# A nanobody at a tyrosine-centred helical surface

A tyrosine, the only aromatic residue in the site, sits among helical leucines and a valine, with glutamates nearby. It belongs to our target, an HTH iclR-type domain-containing protein from Halalkalicoccus. All structures and binding outcomes here were computed from modelled interfaces, and none was measured.

Target: MDPQTDRSRPVAPLPAELGSSGAKLVYLYLKVENEATIDELQASLGMRKVTLYPLLRTLTHTGLVEKVETRYVCRREHNT

Starting nanobody: QVQLQESGGGLVQPGGSLRLSCAASGFTVNSRHMRWYRQAPGEEREFVAFILRGSDFTNYADSVKGRFTISRDNGKNTLYLQMNSLKPEDTAVYFCVARLSRTSESWGQGTQVTVSS

Modelled complex:
């Protein structure tokens, strides 16, 4: 199966690098809302920025999320 | 017309339990991100718990993890906060909050919880 066509799938089992419940919640929040700033994530989820930054770095590094200026956007295809 | 009505607050001994209710009208609780906040006298409002719309994914403030549980009953259109192992530090007015749009929220009037030794 070609990974190039994995867009639009249901929120599948999260990758192993998203083993924390915090990373899962941040990712699912972005899936549901499409985008957010770190301030919006902090206010909505009640997570401190010191917790959010590593989670967002992981999500961005794996290509699940993209940072566009100040917003984090859920990515449906690989961002290389 | 979105409205939120909290209830279930009261006086309880340390170690006791309370369940707060937040009856919603004008929207379905499952269709919105829902939160609990609290405010003790002379302090700023503090996040307590979050539940993601359309799911069971939740988050809690560190101070309440393992003791408090946010949930909802879609049949009664009601959000709950189950509070166990209550401590004097949990004394506050508790607010139910619903996200209405990207830029607005609705807040209930709050319900007082007092934990007195």
């Amino acid at each position: 199966m070609d990974p190039q066509t994995d867009r639009s799938r249901p929120v599948a089992p999260l990758p192993a690098e998203l083993g924390s419940s915090g990373a899962k919640l941040v990712y699912l929040y972005l899936k549901v809302e499409n985008e957010a700033t770190i301030d919006e994530l902090q206010a909505s989820l009640g997570m401190r920025k010191v917790t959010l930054y590593p989670l967002l770095r992981t999500l961005t590094h794996t290509g699940l999320v993209e940072k566009v200026e100040t917003r984090y956007v859920c990515r449906r295809e690989h961002n290389t | 017309q979105v409205q939120l009505q909290e209830s279930g607050g009261g006086l309880v001994q340390p170690g006791g339990s309370l369940r707060l209710s937040c009856a919603a009208s004008g929207f379905t609780v499952n269709s919105r991100h829902m939160r609990w906040y609290r405010q003790a006298p002379g302090e700023e409002r503090e996040f307590v718990a979050f539940i993601l719309r359309g799911s069971d994914f939740t988050n809690y403030a560190d101070s309440v993890k393992g003791r408090f549980t946010i949930s909802r009953d879609n049949g009664k259109n009601t959000l709950y906060l189950q509070m166990n192992s209550l401590k004097p530090e949990d004394t506050a007015v508790y607010f139910c909050v619903a996200r209405l749009s990207r830029t607005s929220e609705s807040w209930g009037q709050g319900t007082q919880v007092t934990v007195s030794s």

Numbering is sequential along each chain, without an antibody scheme. Each variant was built on the best design so far and compared with it.

## 1. H33S/R99V

The predicted affinity class for H33S/R99V was severely compromised. The binder's H33 (CDR1) had packed against target Y29 and E33 and hydrogen-bonded to E33. Its R99 (CDR3) had hydrogen-bonded to Y29 and formed a salt bridge with E33. The variant had no reliable pose, perhaps because both short replacements left that glutamate unpartnered.

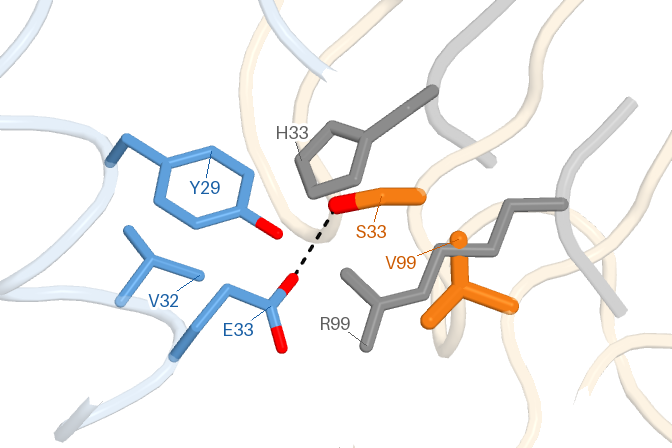
H33S/R99V beside target Y29, V32 and E33, with old side chains gray, new ones orange and target residues blue. Each close-up shows one of several predicted models, with close polar atoms joined by dashes; a bond that most other predictions lack is treated as absent in the text.

## 2. L52I/R102I

L52I/R102I was predicted to strongly disfavor binding. The binder's L52 (CDR2) had rested on target L28 and Y29, while R102 (CDR3) only grazed target E35. No convincing complex emerged. Isoleucine branches nearer the backbone than leucine and may have fitted the helix poorly.

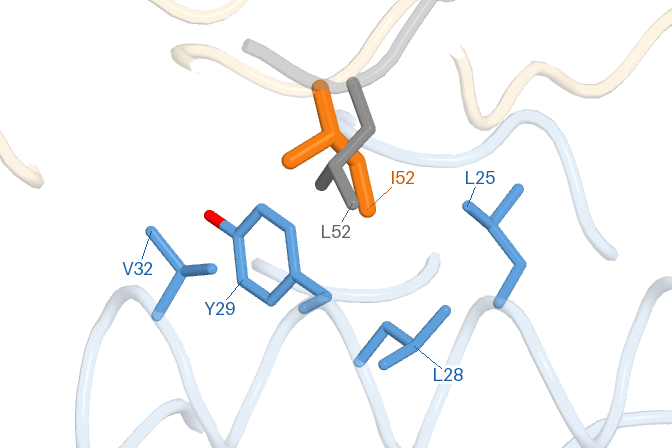
L52I beside target L25, L28, Y29 and V32.

## 3. R53I/T103Q

Relative to the starting design, R53I/T103Q was predicted to bind better, and both edits were carried forward. In CDR2, R53 had packed on target V32, hydrogen-bonded to its backbone and formed a salt bridge with E33. I53 kept only the packing, suggesting that a hydrophobic side chain sufficed there. Position 103 (CDR3) made no steady contact before or after, though its contribution cannot be excluded. Binder R99 gained a hydrogen bond to target S44, and H33 stopped packing on E33.

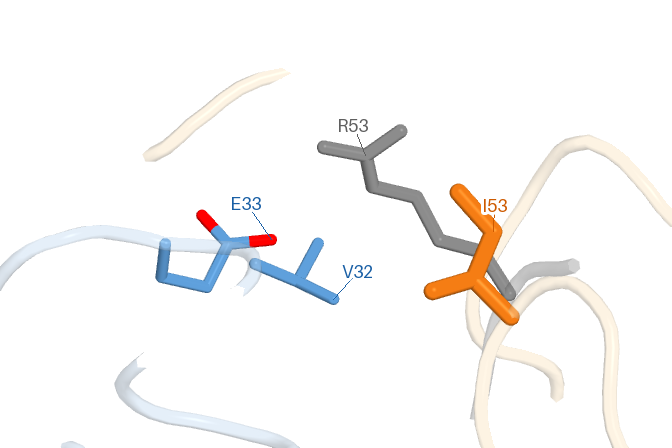
R53I beside target V32 and E33.

## 4. R35G/L52I

Under R35G/L52I, the modelled interaction was heavily disfavored. The binder's R35 (CDR1) had packed on target S44 and hydrogen-bonded to its side chain and backbone, while L52 covered L25, L28 and Y29. The variant could not be placed confidently. Glycine has no side chain to reach S44, but the recurring L52I was equally suspect.

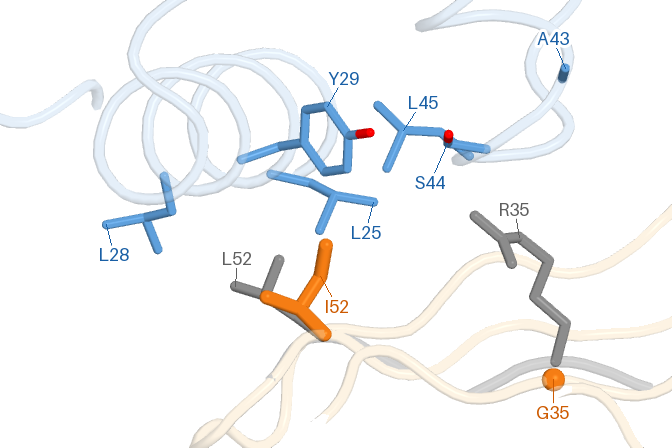
R35G/L52I laid onto the earlier pose, beside target L25, L28, Y29, A43, S44 and L45.

## 5. L52F/F57L

Predicted affinity fell sharply with L52F/F57L. In this CDR2 swap, F52 kept leucine's contacts and added target V32, but L57 scarcely reached target L28, where F57 had packed. Binder R102 also gained packing on target E35. The added contacts may not have made up for thinner cover over L28.

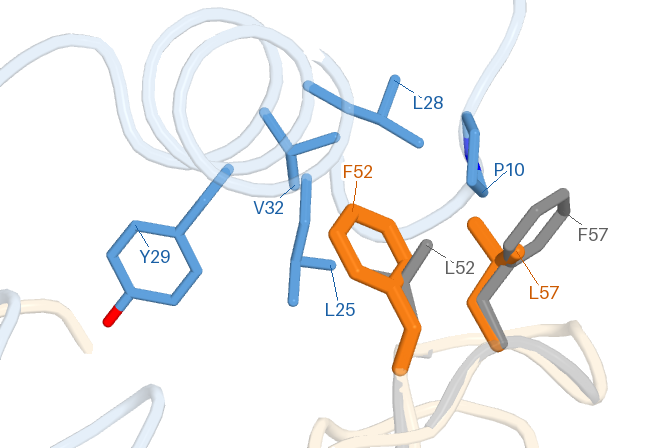
L52F/F57L, with the old binder laid onto the new pose, beside target P10, L25, L28, Y29 and V32.

## 6. H33S/L52F

H33S/L52F was expected to work strongly against binding. The binder's H33 had packed on target Y29 and hydrogen-bonded to E33, with L52 lying along the same helix. No dependable pose remained. Since F52 had been accommodated in variant 5, suspicion fell on serine, which lacks histidine's ring and reach.

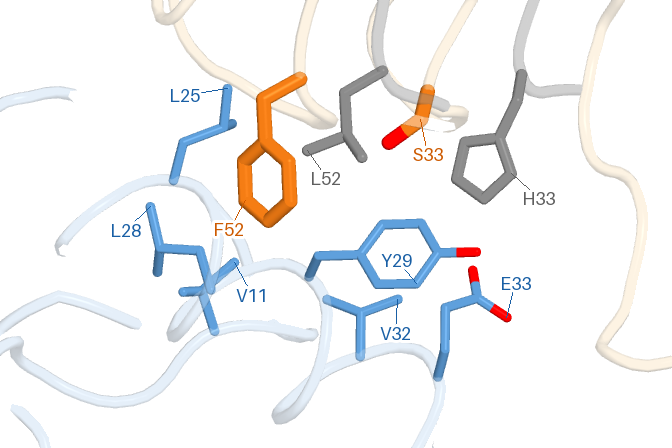
H33S/L52F beside target V11, L25, L28, Y29, V32 and E33.

## 7. L52W/N59K

Compared with the best design so far, L52W/N59K was predicted to bind far worse. The binder's N59 (CDR2) had hydrogen-bonded to the backbone of target L45 and packed on M47. The variant's placement was uncertain. Tryptophan may have crowded leucine's space against L25, L28 and Y29, or lysine may have been too long for the backbone bond.

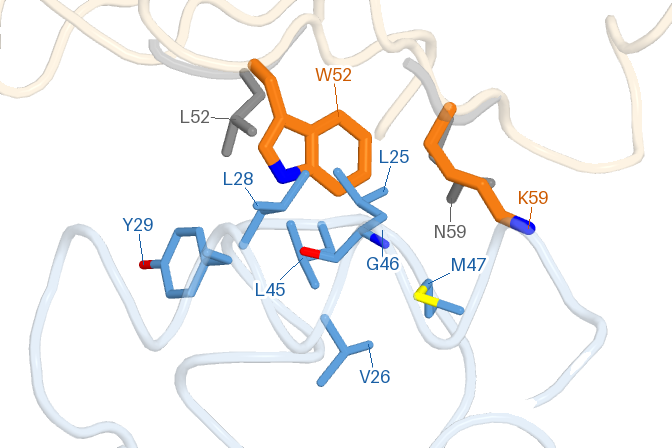
L52W/N59K laid onto the earlier pose, beside target L25, V26, L28, Y29, L45, G46 and M47.

## 8. I53L/R102I

With I53L/R102I, the computed interaction was strongly disfavored. Binder I53 had packed on target V32. R102, peripheral at the start, had by now formed a salt bridge with target E40 and a hydrogen bond to the E33 backbone. No credible pose was found. Isoleucine can make neither bond, a likelier explanation than the conservative edit at 53.

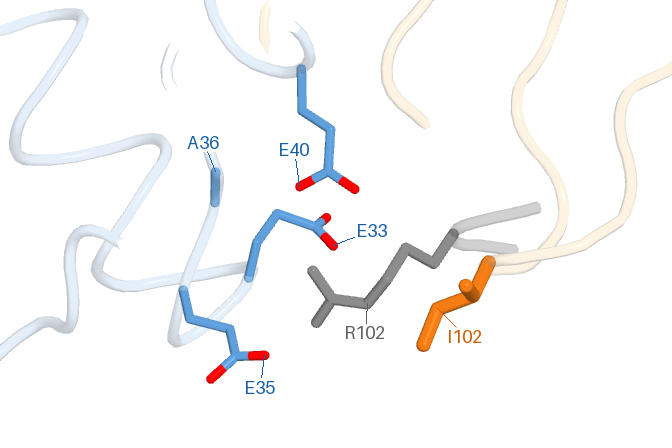
R102I laid onto the earlier pose, beside target E33, E35, A36 and E40.

## 9. R99N/R102G

The predicted affinity class for R99N/R102G was compromised. Binder N99 kept the hydrogen bond to target S44 but lost arginine's bonds to Y29 and E33. G102 made no steady contact, although Q103 gained packing on target E40. Removing both arginines probably left this acidic patch short of positive charge.

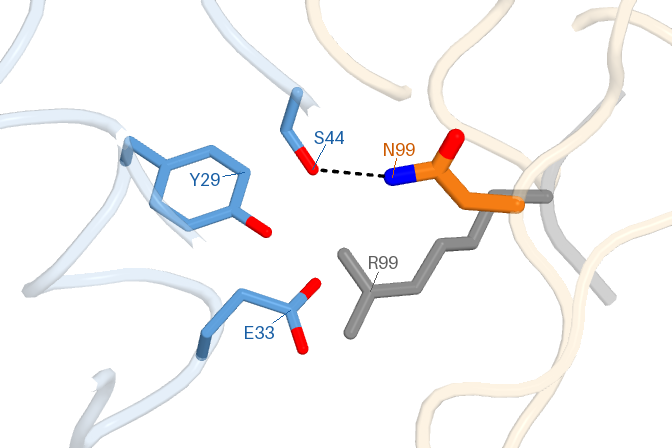
R99N beside target Y29, E33 and S44.

## 10. H33Y/R35S

H33Y/R35S in CDR1 was predicted to strongly disfavor binding. Histidine had engaged target Y29 and E33, and arginine had held S44. The variant lacked a trustworthy pose. Tyrosine may have been too large for histidine's place, or serine too short to replace arginine.

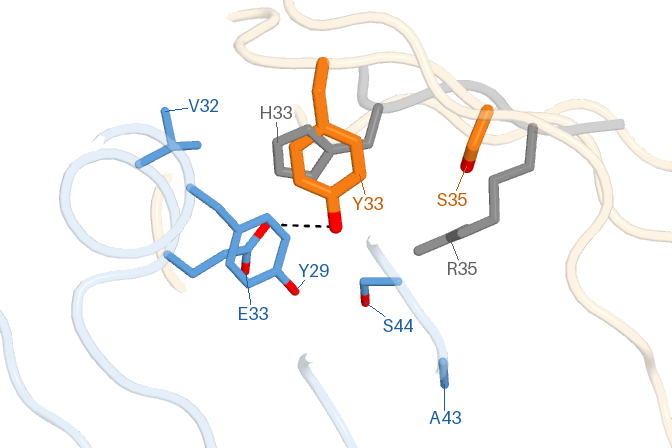
H33Y/R35S beside target Y29, V32, E33, A43 and S44.

## 11. R35Q/N59T

Relative to the best design so far, R35Q/N59T was expected to bind worse. Binder Q35 hydrogen-bonded to the backbones of target A43 and S44 but lost arginine's other S44 contacts. T59 traded the L45 backbone bond and M47 contact for packing on L25 and L45. Binder R99 lost its bonds to Y29 and S44, while R102 gained packing on target E33, E35 and A36. The new packing apparently did not repay the lost polar contacts.

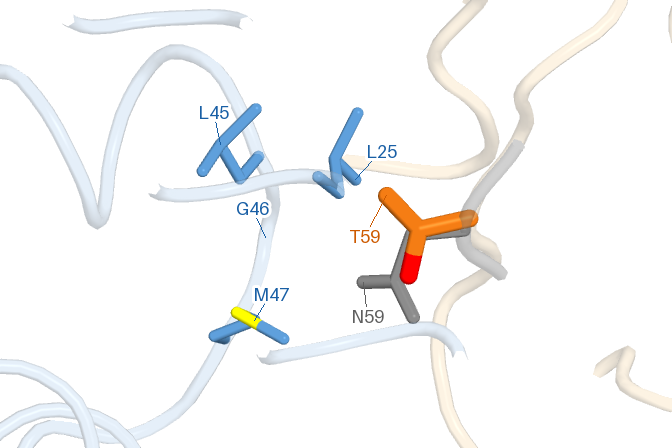
N59T beside target L25, L45, G46 and M47.

## 12. R35L/I53F

Under R35L/I53F, predicted binding was greatly weakened. Binder R35 had bonded to target S44 and I53 had rested on V32, but the variant had no secure placement. Leucine's side chain cannot donate hydrogen bonds, and phenylalanine may have been too bulky beside the valine.

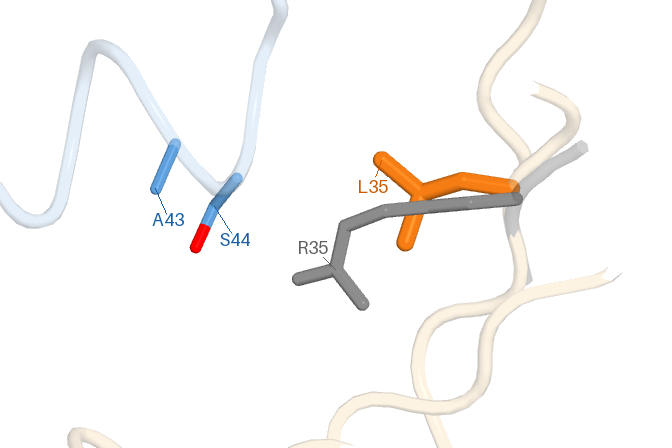
R35L beside target A43 and S44.

## 13. N59T/R99N

Modelled affinity for N59T/R99N was much reduced. Binder T59 again packed on target L25 and L45 without asparagine's backbone bond. N99 retained none of arginine's contacts with Y29, E33 and S44. Losing polar contacts in separate parts of the site may have compounded the cost.

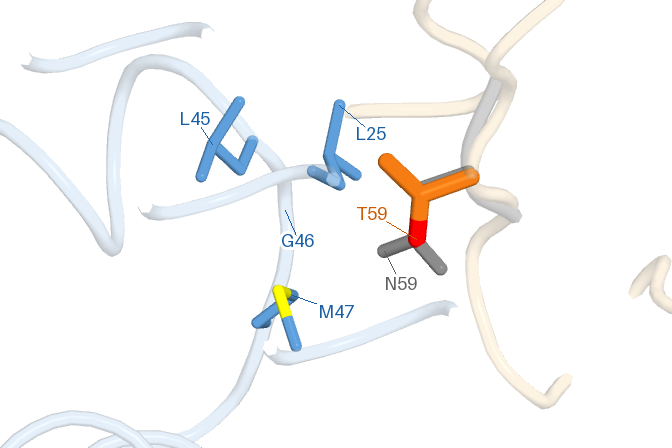
N59T beside target L25, L45, G46 and M47.

## 14. F57I/R102M

F57I/R102M was computed to be very unfavorable for binding. Binder F57 had covered target L28, and R102 had bonded to E40 and the E33 backbone. No pose was well supported. Isoleucine offers less surface than phenylalanine, and methionine is long but uncharged, so either edit could have been responsible.

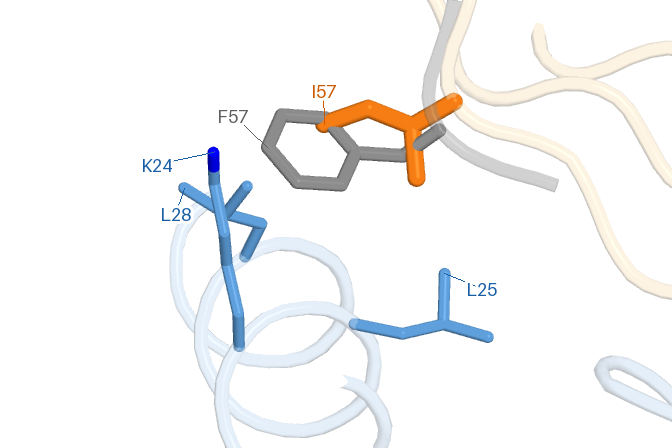
F57I beside target K24, L25 and L28.

## 15. R35I/N59D

Against the best design so far, R35I/N59D was predicted to bind much worse. Binder R35 and N59 had hydrogen-bonded to the backbones of target S44 and L45, respectively. The modelled complex was unreliable. Neither new side chain normally donates a hydrogen bond, so backbone carbonyls may have gone unsatisfied.

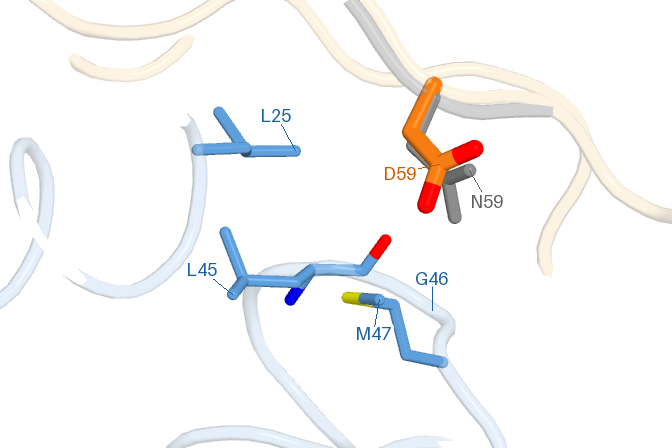
N59D laid onto the earlier pose, beside target L25, L45, G46 and M47.

## 16. I53M/R99S

Under I53M/R99S, the predicted interaction was favored, and both edits were kept. Binder M53 still packed on target V32, while S99 gave up arginine's contacts with Y29, E33 and S44. R102 gained packing on target E33, E35 and A36, and binder F50 lost contact with Y29. Methionine may have fitted better, or serine may have let CDR3 settle, but the contacts did not clearly explain the gain.

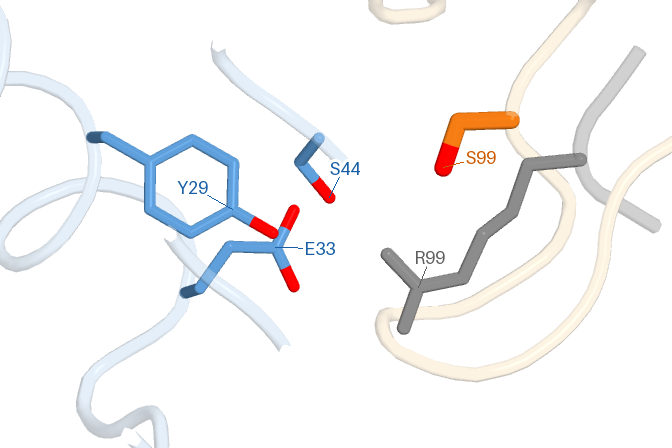
R99S beside target Y29, E33 and S44.

## What this target wants

Variant 16 was the best overall, differing from the start by R53M/R99S/T103Q. It was predicted to bind far better than the start, with moderate confidence in its interface.

Final design: QVQLQESGGGLVQPGGSLRLSCAASGFTVNSRHMRWYRQAPGEEREFVAFILMGSDFTNYADSVKGRFTISRDNGKNTLYLQMNSLKPEDTAVYFCVASLSRQSESWGQGTQVTVSS

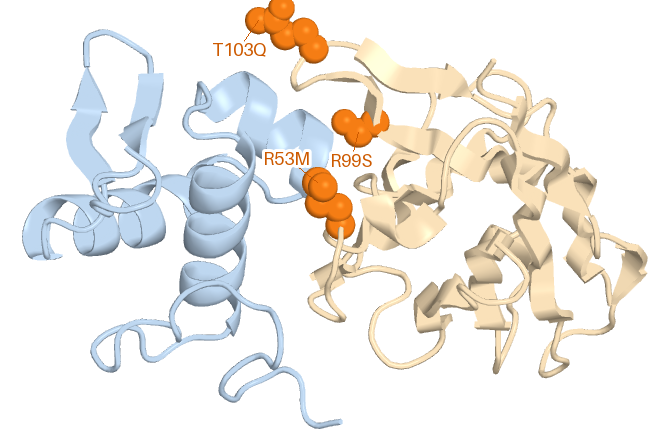
The final complex, with the target pale blue, the binder pale orange and side chains differing from the start as orange spheres.

The predictions favor hydrophobic cover over the target's L25 to V32 helix: binder L52 on L25, L28 and Y29, F57 on L28 and L14, and methionine or isoleucine at 53 on V32. Binder H33 adds a compact ring that packs on Y29 and bonds to E33.

Around target A43 to L45, they favor hydrogen-bond donors, specifically binder R35 and N59. The binder's F47, F50, Y37 and D62 were never edited, but supplied packing around L45, a bond to the A43 backbone and a salt bridge with R48.

At the acidic patch, they favor binder R102, which ended up paired with target E35 and E40, with Q103 also bonding to E40. Arginine was dispensable at 53 and, alongside M53, at 99.

The predictions argue against reshaping L52, shrinking F57, replacing H33, R35 or N59, or removing the charge at 102. Because edits always came in pairs, each of these single-position preferences remains an inference.